# Stepwise editing of a nanobody against translation initiation factor 1A

The target is translation initiation factor 1A from an archaeon of the TACK group; the sequence used may represent a single domain. The site is made up largely of loops, with contributions from strand and helical residues, and it mixes hydrophobic side chains with charged ones.

Target sequence: MSKRKEDREEVERSLDAEMEELLPADELEIFGRVLEPLGKGHFRVECIDNLIRICRVRGKLRGRRAWIKRGDIVLISLWPFQRTKGDIVVRYDRQQVEWLIEKGYIPRDWATLEEG

Starting nanobody (VHH): QVQLVESGGGSVQAGGSLRLSCAASGQPFPIYTYGWFRQAPGKEREGVAALLPPSDRTYYADSVKGRFTVSLDNAKNTVYLQMNSLKPEDTALYYCAASNLPPLNWSNPGKYKYWGQGTQVTVSA

Here is the predicted structure of the unmutated complex.
């Protein structure tokens, strides 16, 4: 019992440190949920402020073999002078999404986007 | 920029109740956390309660848990602190704070960018 609790706490502390560098770094970064691909690296994204934006994948994300699809939770970097658009700069994996929900940073129902 | 205006402070007898309000205005950036802090004379500013708008998750200091309730009216961009069963040790200047970044620690005042001017709460024996 205590050893398993210690292992979970160590994982949580490691994830806390990892996520610190993956959270919004300024007011132009915002969480989003991918609604659908639009082709040519563009996606329709529902953002945490309840606005839907057209976002594109930033080149750095391709080095992570990004496979962005409907339901993915992402970090969007808004275009400073056209905030109806943005760049997808992070795609959160399952463990990271669960962390965001547990901390209360995104709605719980974002992890349960159901297929129609 | 976000501007915060507190109201609702005053004097009450021990056992009484007060409701503080904090109206937020300014640029429509996402707010990830509203926080209530307080500072009594000669003491450090301490976290009282917080609410995270994306999830409606709330946090409370142990000293106020069960007596204070934080809530948000999204339509009015106003956060409230309902303070029940007030004690003389709750006497302090109460501040509303907001962050447009997710803080790792809700009770750390250094993680909040926007602050109100404060409203005084005085609880007499």
């Amino acid at each position: 019992m205590s050893k398993r609790k210690e292992d979970r706490e160590e994982v949580e502390r490691s994830l806390d440190a990892e996520m610190e560098e993956l959270l919004p770094a300024d007011e132009l970064e915002i969480f989003g949920r991918v609604l659908e691909p639009l082709g040519k690296g563009h996606f329709r994204v529902e953002c945490i402020d309840n606005l839907i934006r057209i976002c594109r994948v930033r080149g750095k994300l391709r080095g992570r073999r990004a496979w962005i699809k409907r339901g993915d939770i992402v970090l969007i970097s808004l275009w400073p002078f056209q905030r109806t658009k943005g760049d997808i700069v992070v795609r959160y994996d399952r463990q990271q999404v669960e962390w965001l929900i547990e901390k209360g940073y995104i709605p719980r129902d974002w992890a349960t986007l159901e297929e129609g | 920029q976000v501007q915060l205006v507190e109201s609702g402070g005053g004097s009450v007898q021990a056992g009484g109740s007060l409701r503080l309000s904090c109206a937020a205005s300014g640029q429509p950036f996402p707010i990830y956390t509203y926080g209530w802090f307080r500072q009594a004379p000669g003491k450090e500013r301490e976290g009282v309660a917080a609410l995270l708008p994306p999830s409606d998750r709330t946090y409370y200091a142990d000293s106020v848990k069960g007596r204070f309730t934080v809530s948000l009216d999204n339509a009015k961009n106003t956060v409230y602190l309902q303070m029940n069963s007030l004690k003389p040790e709750d006497t302090a200047l109460y501040y509303c704070a907001a962050s447009n970044l997710p803080p790792l620690n809700w009770s750390n005042p250094g993680k909040y960018k926007y602050w109100g001017q404060g409203t005084q709460v005085t609880v007499s024996a």

Residues are numbered sequentially along each chain, not by an antibody scheme. In the starting model, the binder's CDR1 lies against target Glu27, Ile30, Phe31, Ile48 and Arg83. CDR2 meets Ile48 and the stretch from Glu102 to Tyr105, while CDR3 covers Glu20, Pro24 to Glu27, Phe31, Trp99 and Tyr105.

All structures and effects come from computation and interface scoring, and none from experiment. Each step applies one or two edits to the incumbent, the best design up to that point, and is compared with it.

## 1. Y32R and Y114K

Together, Y32R and Y114K are expected to reduce affinity sharply. In the incumbent, Tyr32 of CDR1 rests on target Phe31 and Ile48 and hydrogen bonds to the Phe31 backbone, whereas Tyr114 of CDR3 only grazes target Glu27. The variant cannot be placed reliably on the target. A charged side chain on this hydrophobic patch is a plausible cause, but the two edits are not separated.

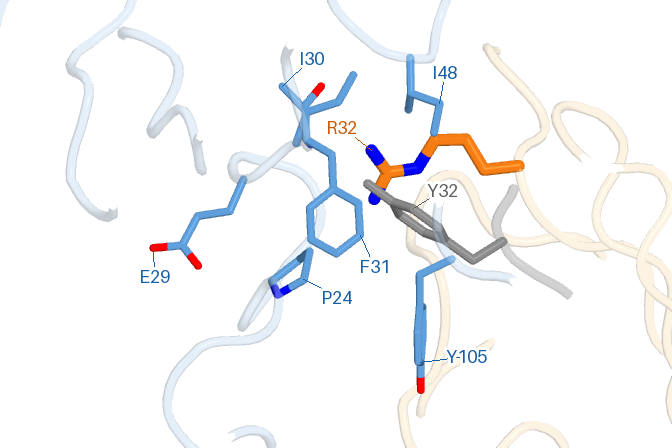
The Y32R edit near target Phe31, Ile48 and Tyr105, with the old side chain in gray, the new one in orange and target residues in blue. Dashes in these pictures mark polar contacts in a single prediction; the text goes by what most predictions agree on, which may be fewer bonds.

## 2. P30W and Y59D

The variant carrying P30W and Y59D ranks far lower. Binder Pro30 in CDR1 lies against target Ile30, and Tyr59 in CDR2 has a marginal contact with target Lys103. No dependable binding geometry emerges after the edits. Tryptophan may be too large for the space proline occupies, although the new negative charge at position 59 could also be responsible.

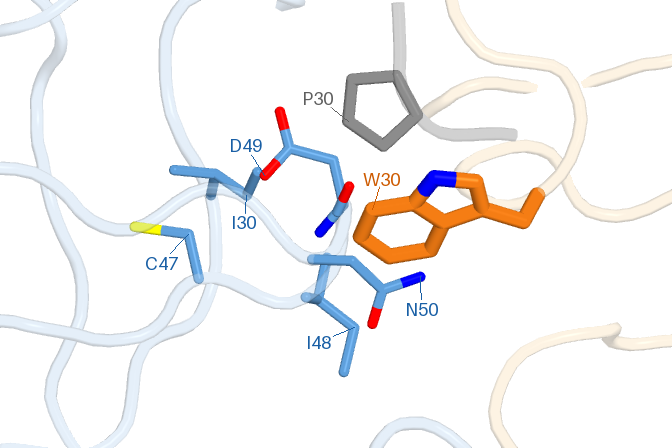
P30W, superimposed on the incumbent's pose, beside target Ile30, Ile48 and Asp49.

## 3. P102A

With P102A, predicted affinity falls steeply. The ring of Pro102 in CDR3 nestles among target Pro24, Phe31 and Tyr105, and with alanine the complex is no longer modelled with confidence. Proline stacks well against aromatic rings and restrains its own backbone, so this single edit probably costs both packing and loop shape.

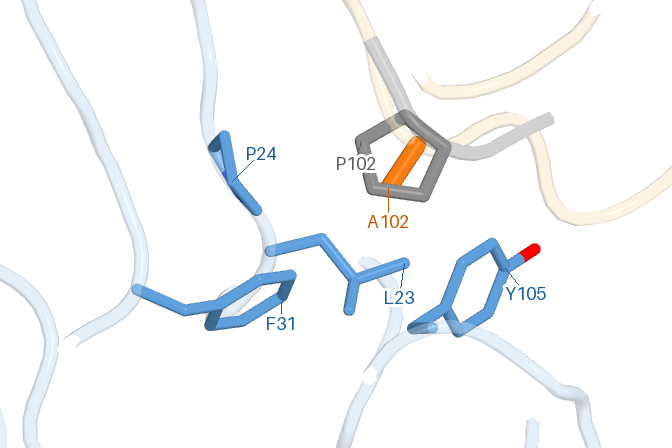
P102A among target Leu23, Pro24, Phe31 and Tyr105.

## 4. R57E

R57E is inferior by the score. Arg57 of CDR2 hydrogen bonds to the backbone of target Glu102, and the glutamate trades this for a salt bridge with target Arg108. Binder Pro30 and Pro54 also pick up contacts with target Ile48 and Ile106, respectively. These gains do not explain the lower rank; possibly an exposed ion pair, competing with water, is worth less than what the arginine provides.

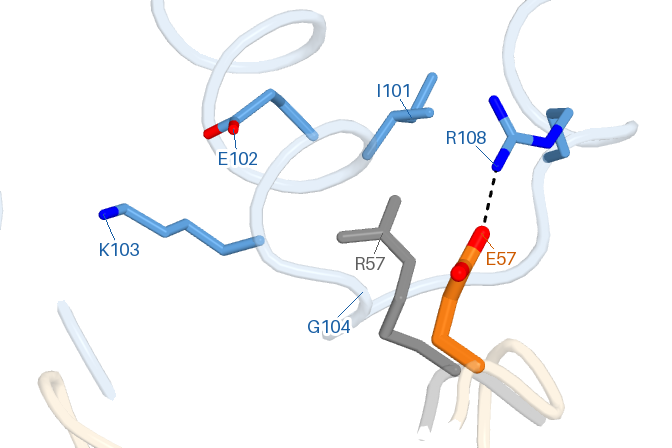
R57E with target Glu102, Lys103, Gly104 and Arg108.

## 5. F29W and Y32G

The combination of F29W and Y32G is computed to be strongly unfavorable. In the incumbent, Phe29 of CDR1 leans on target Glu27 and Arg83. The variant enlarges that ring while removing the side chain that covers target Phe31 and Ile48, and its position on the target becomes uncertain. Glycine may leave a gap and loosen the loop, but the share due to tryptophan is unknown.

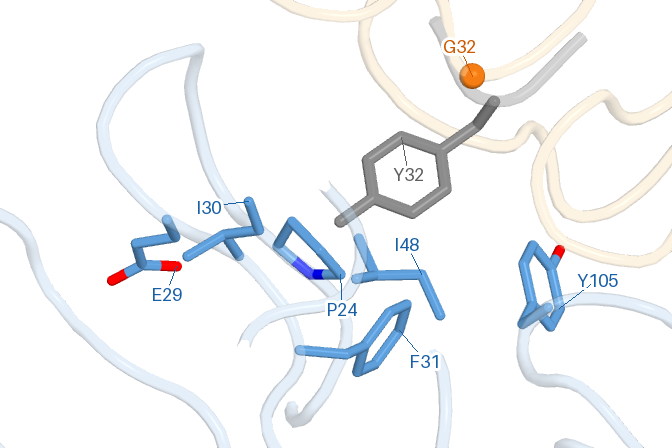
Y32G near target Ile30, Phe31 and Ile48.

## 6. F29Y and Y32R

F29Y paired with Y32R is far inferior by the score. Position 29 gains only a hydroxyl near target Glu27 and Arg83, while position 32 again presents a charge to target Phe31 and Ile48. As in step 1, no credible arrangement of the complex is found. The shared arginine is the natural suspect, though it is not tested alone.

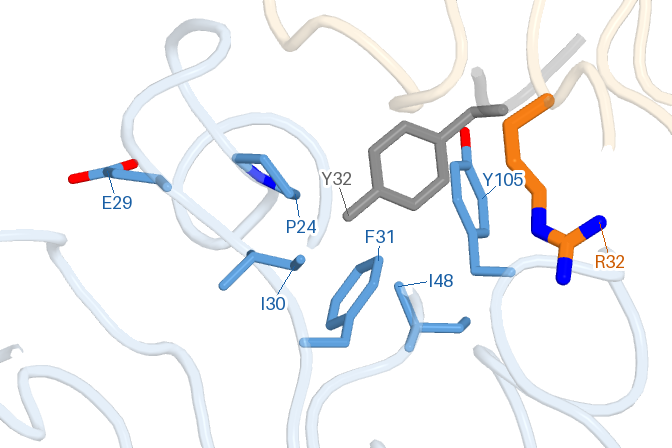
Y32R with target Pro24, Phe31, Ile48 and Tyr105.

## 7. Y32S and Y114F

Predicted affinity falls with Y32S and Y114F. Serine retains a hydroxyl but is probably too short to reach the target Phe31 backbone as tyrosine does, and it has no ring to pack. Phenylalanine removes only a hydroxyl from a binder residue that scarcely meets target Glu27. Position 32 thus seems the likelier cause, but the model is too uncertain to show new contacts.

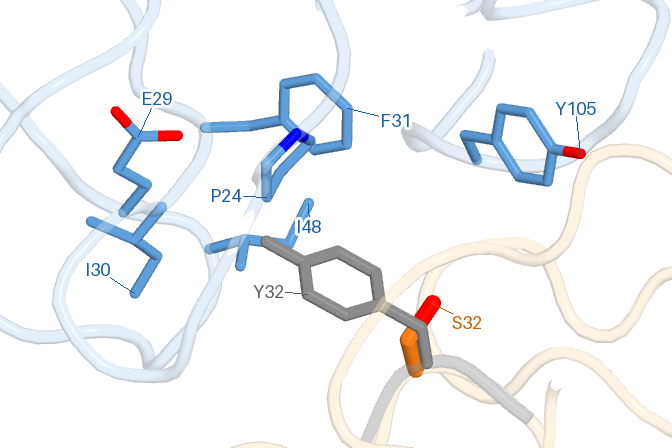
Y32S beside target Phe31 and Ile48.

## 8. P54M

P54M leaves predicted affinity essentially unchanged, and the incumbent is kept. Methionine lies against target Ile48 just as Pro54 of CDR2 does. Nearby, binder Pro30 gains a contact with Ile48 and Tyr32 loses one. The position appears to accept either nonpolar side chain, with no evident return on the extra length.

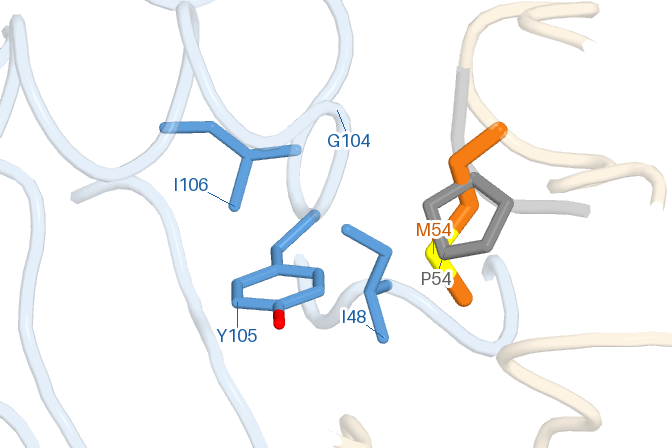
P54M with target Ile48, Gly104, Tyr105 and Ile106.

## 9. Y32L

On its own, Y32L is expected to reduce affinity. Leucine keeps the position hydrophobic, but offers target Phe31 neither an aromatic face nor a hydrogen bond, and the variant has no well-defined placement. This isolated edit suggests that hydrophobicity is not enough here, and that the shape or reach of tyrosine matters.

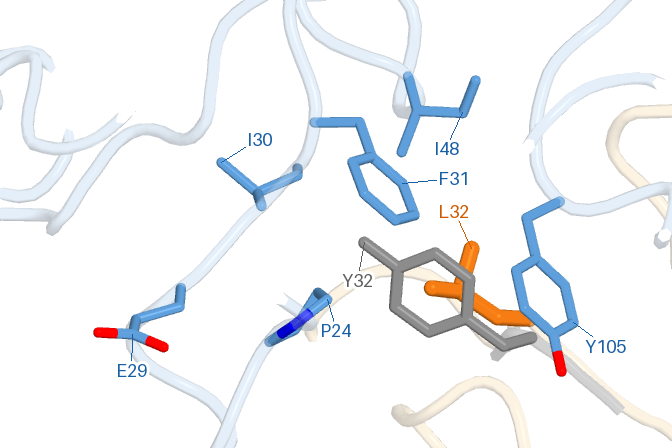
Y32L near target Pro24, Phe31 and Ile48.

## 10. L52D and S55A

L52D with S55A ranks much lower. Leu52 of CDR2 covers target Gly104 and Tyr105, while Ser55 touches Gly104 and hydrogen bonds to its backbone. The edits put a carboxylate at a nonpolar contact and delete the serine hydroxyl, and the resulting model is unreliable. Burying a charge is generally costly, but either edit could contribute.

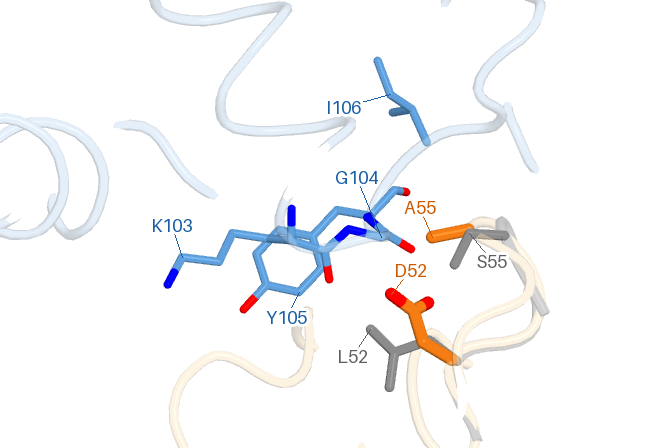
L52D and S55A, overlaid on the incumbent's pose, with target Lys103, Gly104 and Tyr105.

## 11. L52F

The single edit L52F is computed to be highly unfavorable. Phenylalanine preserves the nonpolar character of the leucine that meets target Gly104 and Tyr105, yet no convincing complex is obtained. A larger, rigid ring presumably does not fit where the binder comes so close to the target backbone.

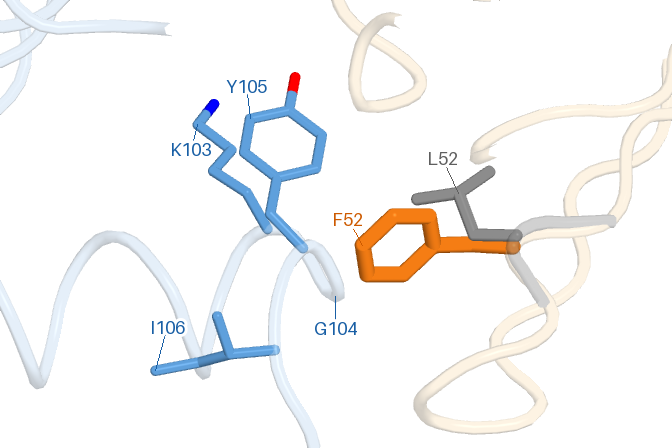
L52F, superimposed on the incumbent's pose, next to target Gly104 and Tyr105.

## 12. F29L and L52Q

With F29L and L52Q, predicted affinity falls a long way. The first edit removes the ring lying on target Glu27 and Arg83, and the second brings a polar amide to target Gly104 and Tyr105. The variant's orientation is unresolved. The result agrees with a need for leucine's size and nonpolarity at position 52, although F29L may share the cost.

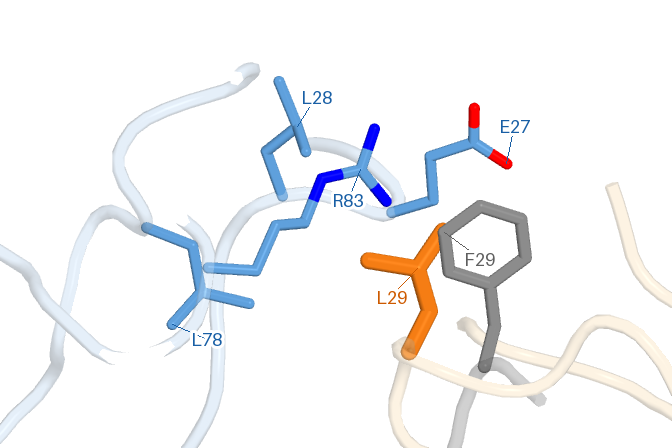
F29L with target Glu27, Leu28, Leu78 and Arg83.

## 13. F29Y and S55G

F29Y together with S55G is expected to enhance affinity, and the variant becomes the incumbent. In this model, Tyr29 gives up the contacts of Phe29 with target Glu27 and Arg83 and only brushes Asp49. Gly55 replaces the serine's side-chain hydrogen bond to target Gly104 with one between the two backbones. Contact with target Ile48 also passes from binder Tyr32 to Pro30.

Glycine, being small and flexible, may let CDR2 settle closer to the target loop. Neither edit is tested alone, so the gain belongs to the pair.

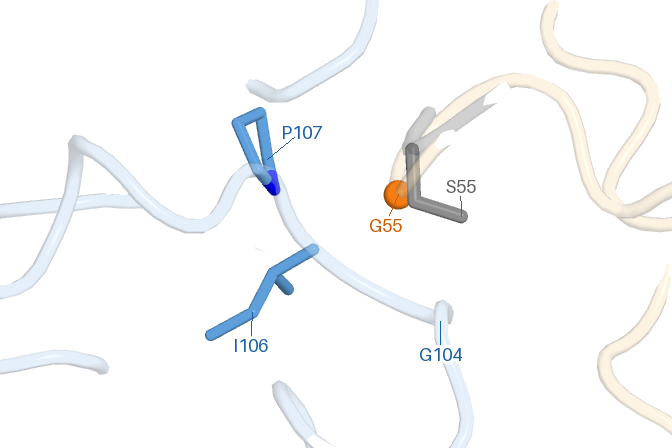
S55G beside target Gly104, Ile106 and Pro107.

## 14. P103R

P103R ranks far below the new incumbent. Pro103 of CDR3 accepts a hydrogen bond from target Tyr105 through its backbone, and the arginine variant cannot be positioned with any certainty. Arginine has the same backbone carbonyl, so the loss may instead reflect a less rigid loop or a long, charged side chain with nowhere to go.

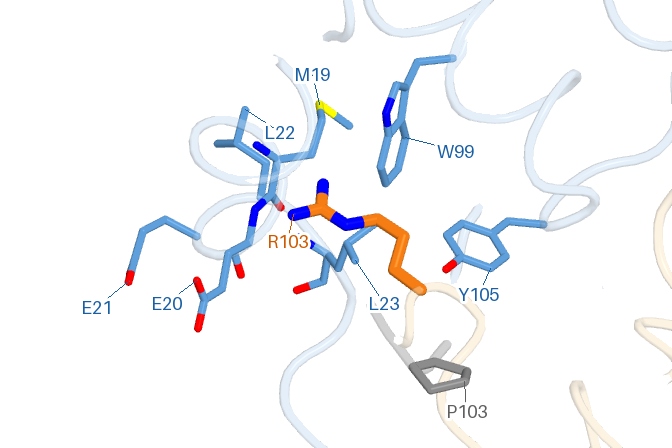
P103R, overlaid on the incumbent's pose, near target Glu20, Leu23, Trp99 and Tyr105.

## 15. P30V

Predicted affinity rises with P30V, which is carried forward alongside F29Y and S55G. In the preceding incumbent, Pro30 contacts only target Ile48, whereas valine reaches Ile30, Ile48 and Asp49. A compact, branched side chain seems to fill the space by the two isoleucines more completely. Release of proline's backbone restraint may help as well.

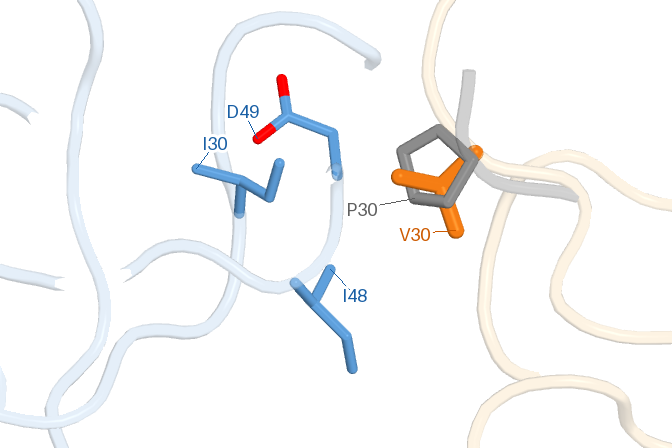
P30V with target Ile30, Ile48 and Asp49.

## 16. L52F

Applied to the incumbent that now holds Tyr29, Val30 and Gly55, L52F is expected to reduce affinity greatly. The contacts of Leu52 with target Gly104 and Tyr105 again give way to an indeterminate model. Removing the nearby side chain at position 55 apparently makes no room for the ring.

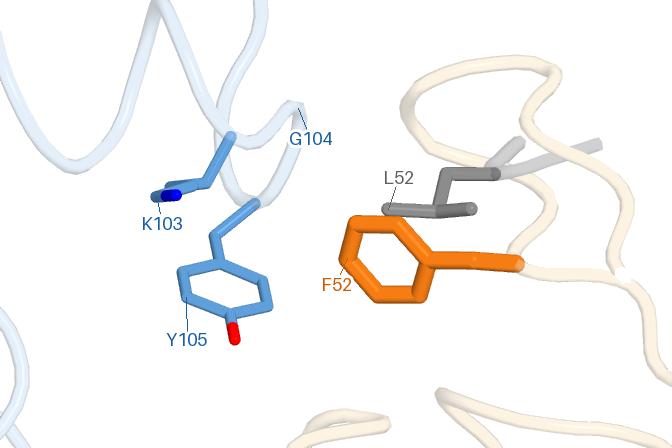
L52F near target Lys103, Gly104 and Tyr105.

## 17. G55D

G55D is computed to be unfavorable, and the incumbent stands. The backbone of Gly55 hydrogen bonds to the target Gly104 backbone and to Arg108. Aspartate merely rests against Gly104, but forms a salt bridge with Arg108 and a hydrogen bond to its backbone.

Elsewhere, binder Pro54 gains contact with target Ile106 and Arg57 bonds to the backbone of target Ile101. However, Arg57 also comes near the like charge of Arg108, and binder Pro102 loses contact with target Leu23. These costs and the lost backbone pairing probably outweigh the salt bridge.

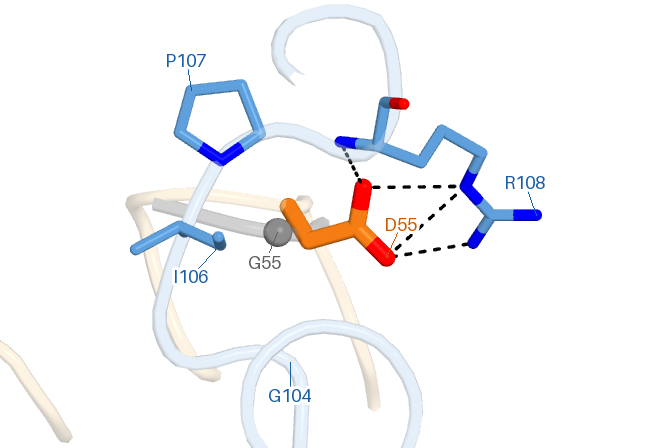
G55D with target Gly104, Ile106, Pro107 and Arg108.

## The resulting design

The best design is that of step 15, carrying F29Y, P30V and S55G. It ranks far higher than the starting nanobody, and its interface is predicted with moderate confidence.

Final sequence: QVQLVESGGGSVQAGGSLRLSCAASGQPYVIYTYGWFRQAPGKEREGVAALLPPGDRTYYADSVKGRFTVSLDNAKNTVYLQMNSLKPEDTALYYCAASNLPPLNWSNPGKYKYWGQGTQVTVSA

In the final model, binder Tyr29 lies against target Glu27 and Arg83 and hydrogen bonds to Arg83. This differs from step 13, so its placement is uncertain. Binder Tyr32 still packs against target Phe31, but without the initial hydrogen bond.

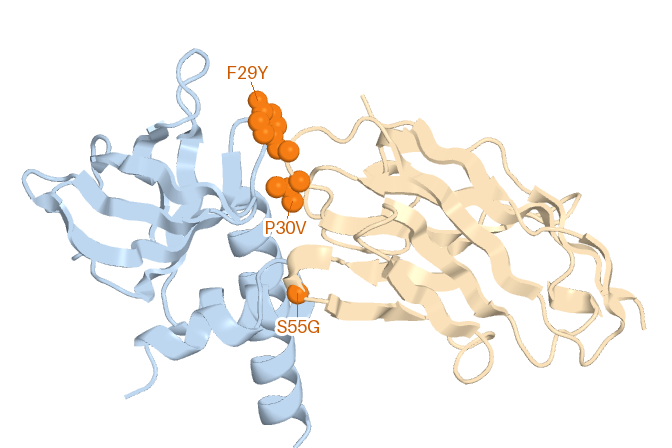
The complete final complex, with the target in pale blue, the binder in pale orange and the side chains that differ from the start as orange spheres.

## What the target wants from a binder

The predictions favor close, shape-matched packing on the target's nonpolar surface around Pro24, Ile30, Phe31, Ile48 and Tyr105. In CDR1, this means tyrosine at position 32 against Phe31 and a compact hydrophobic residue such as valine at position 30. Tyrosine is compatible with position 29, although its own contribution is unresolved.

In CDR2, the models favor leucine at position 52 over target Gly104 and Tyr105, glycine at 55 for backbone pairing with Gly104, and arginine over glutamate at 57. Position 54 takes proline or methionine about equally well. In CDR3, both Pro102 and Pro103 are worth keeping; the flanking Leu101 and Leu104 also contact the target but are untested.

The predictions argue against replacing binder Tyr32 or either CDR3 proline, and against a bulky or probably a polar residue at position 52. They also discourage acidic residues at binder positions 55 and 57: each forms a salt bridge with target Arg108, yet each lowers predicted affinity.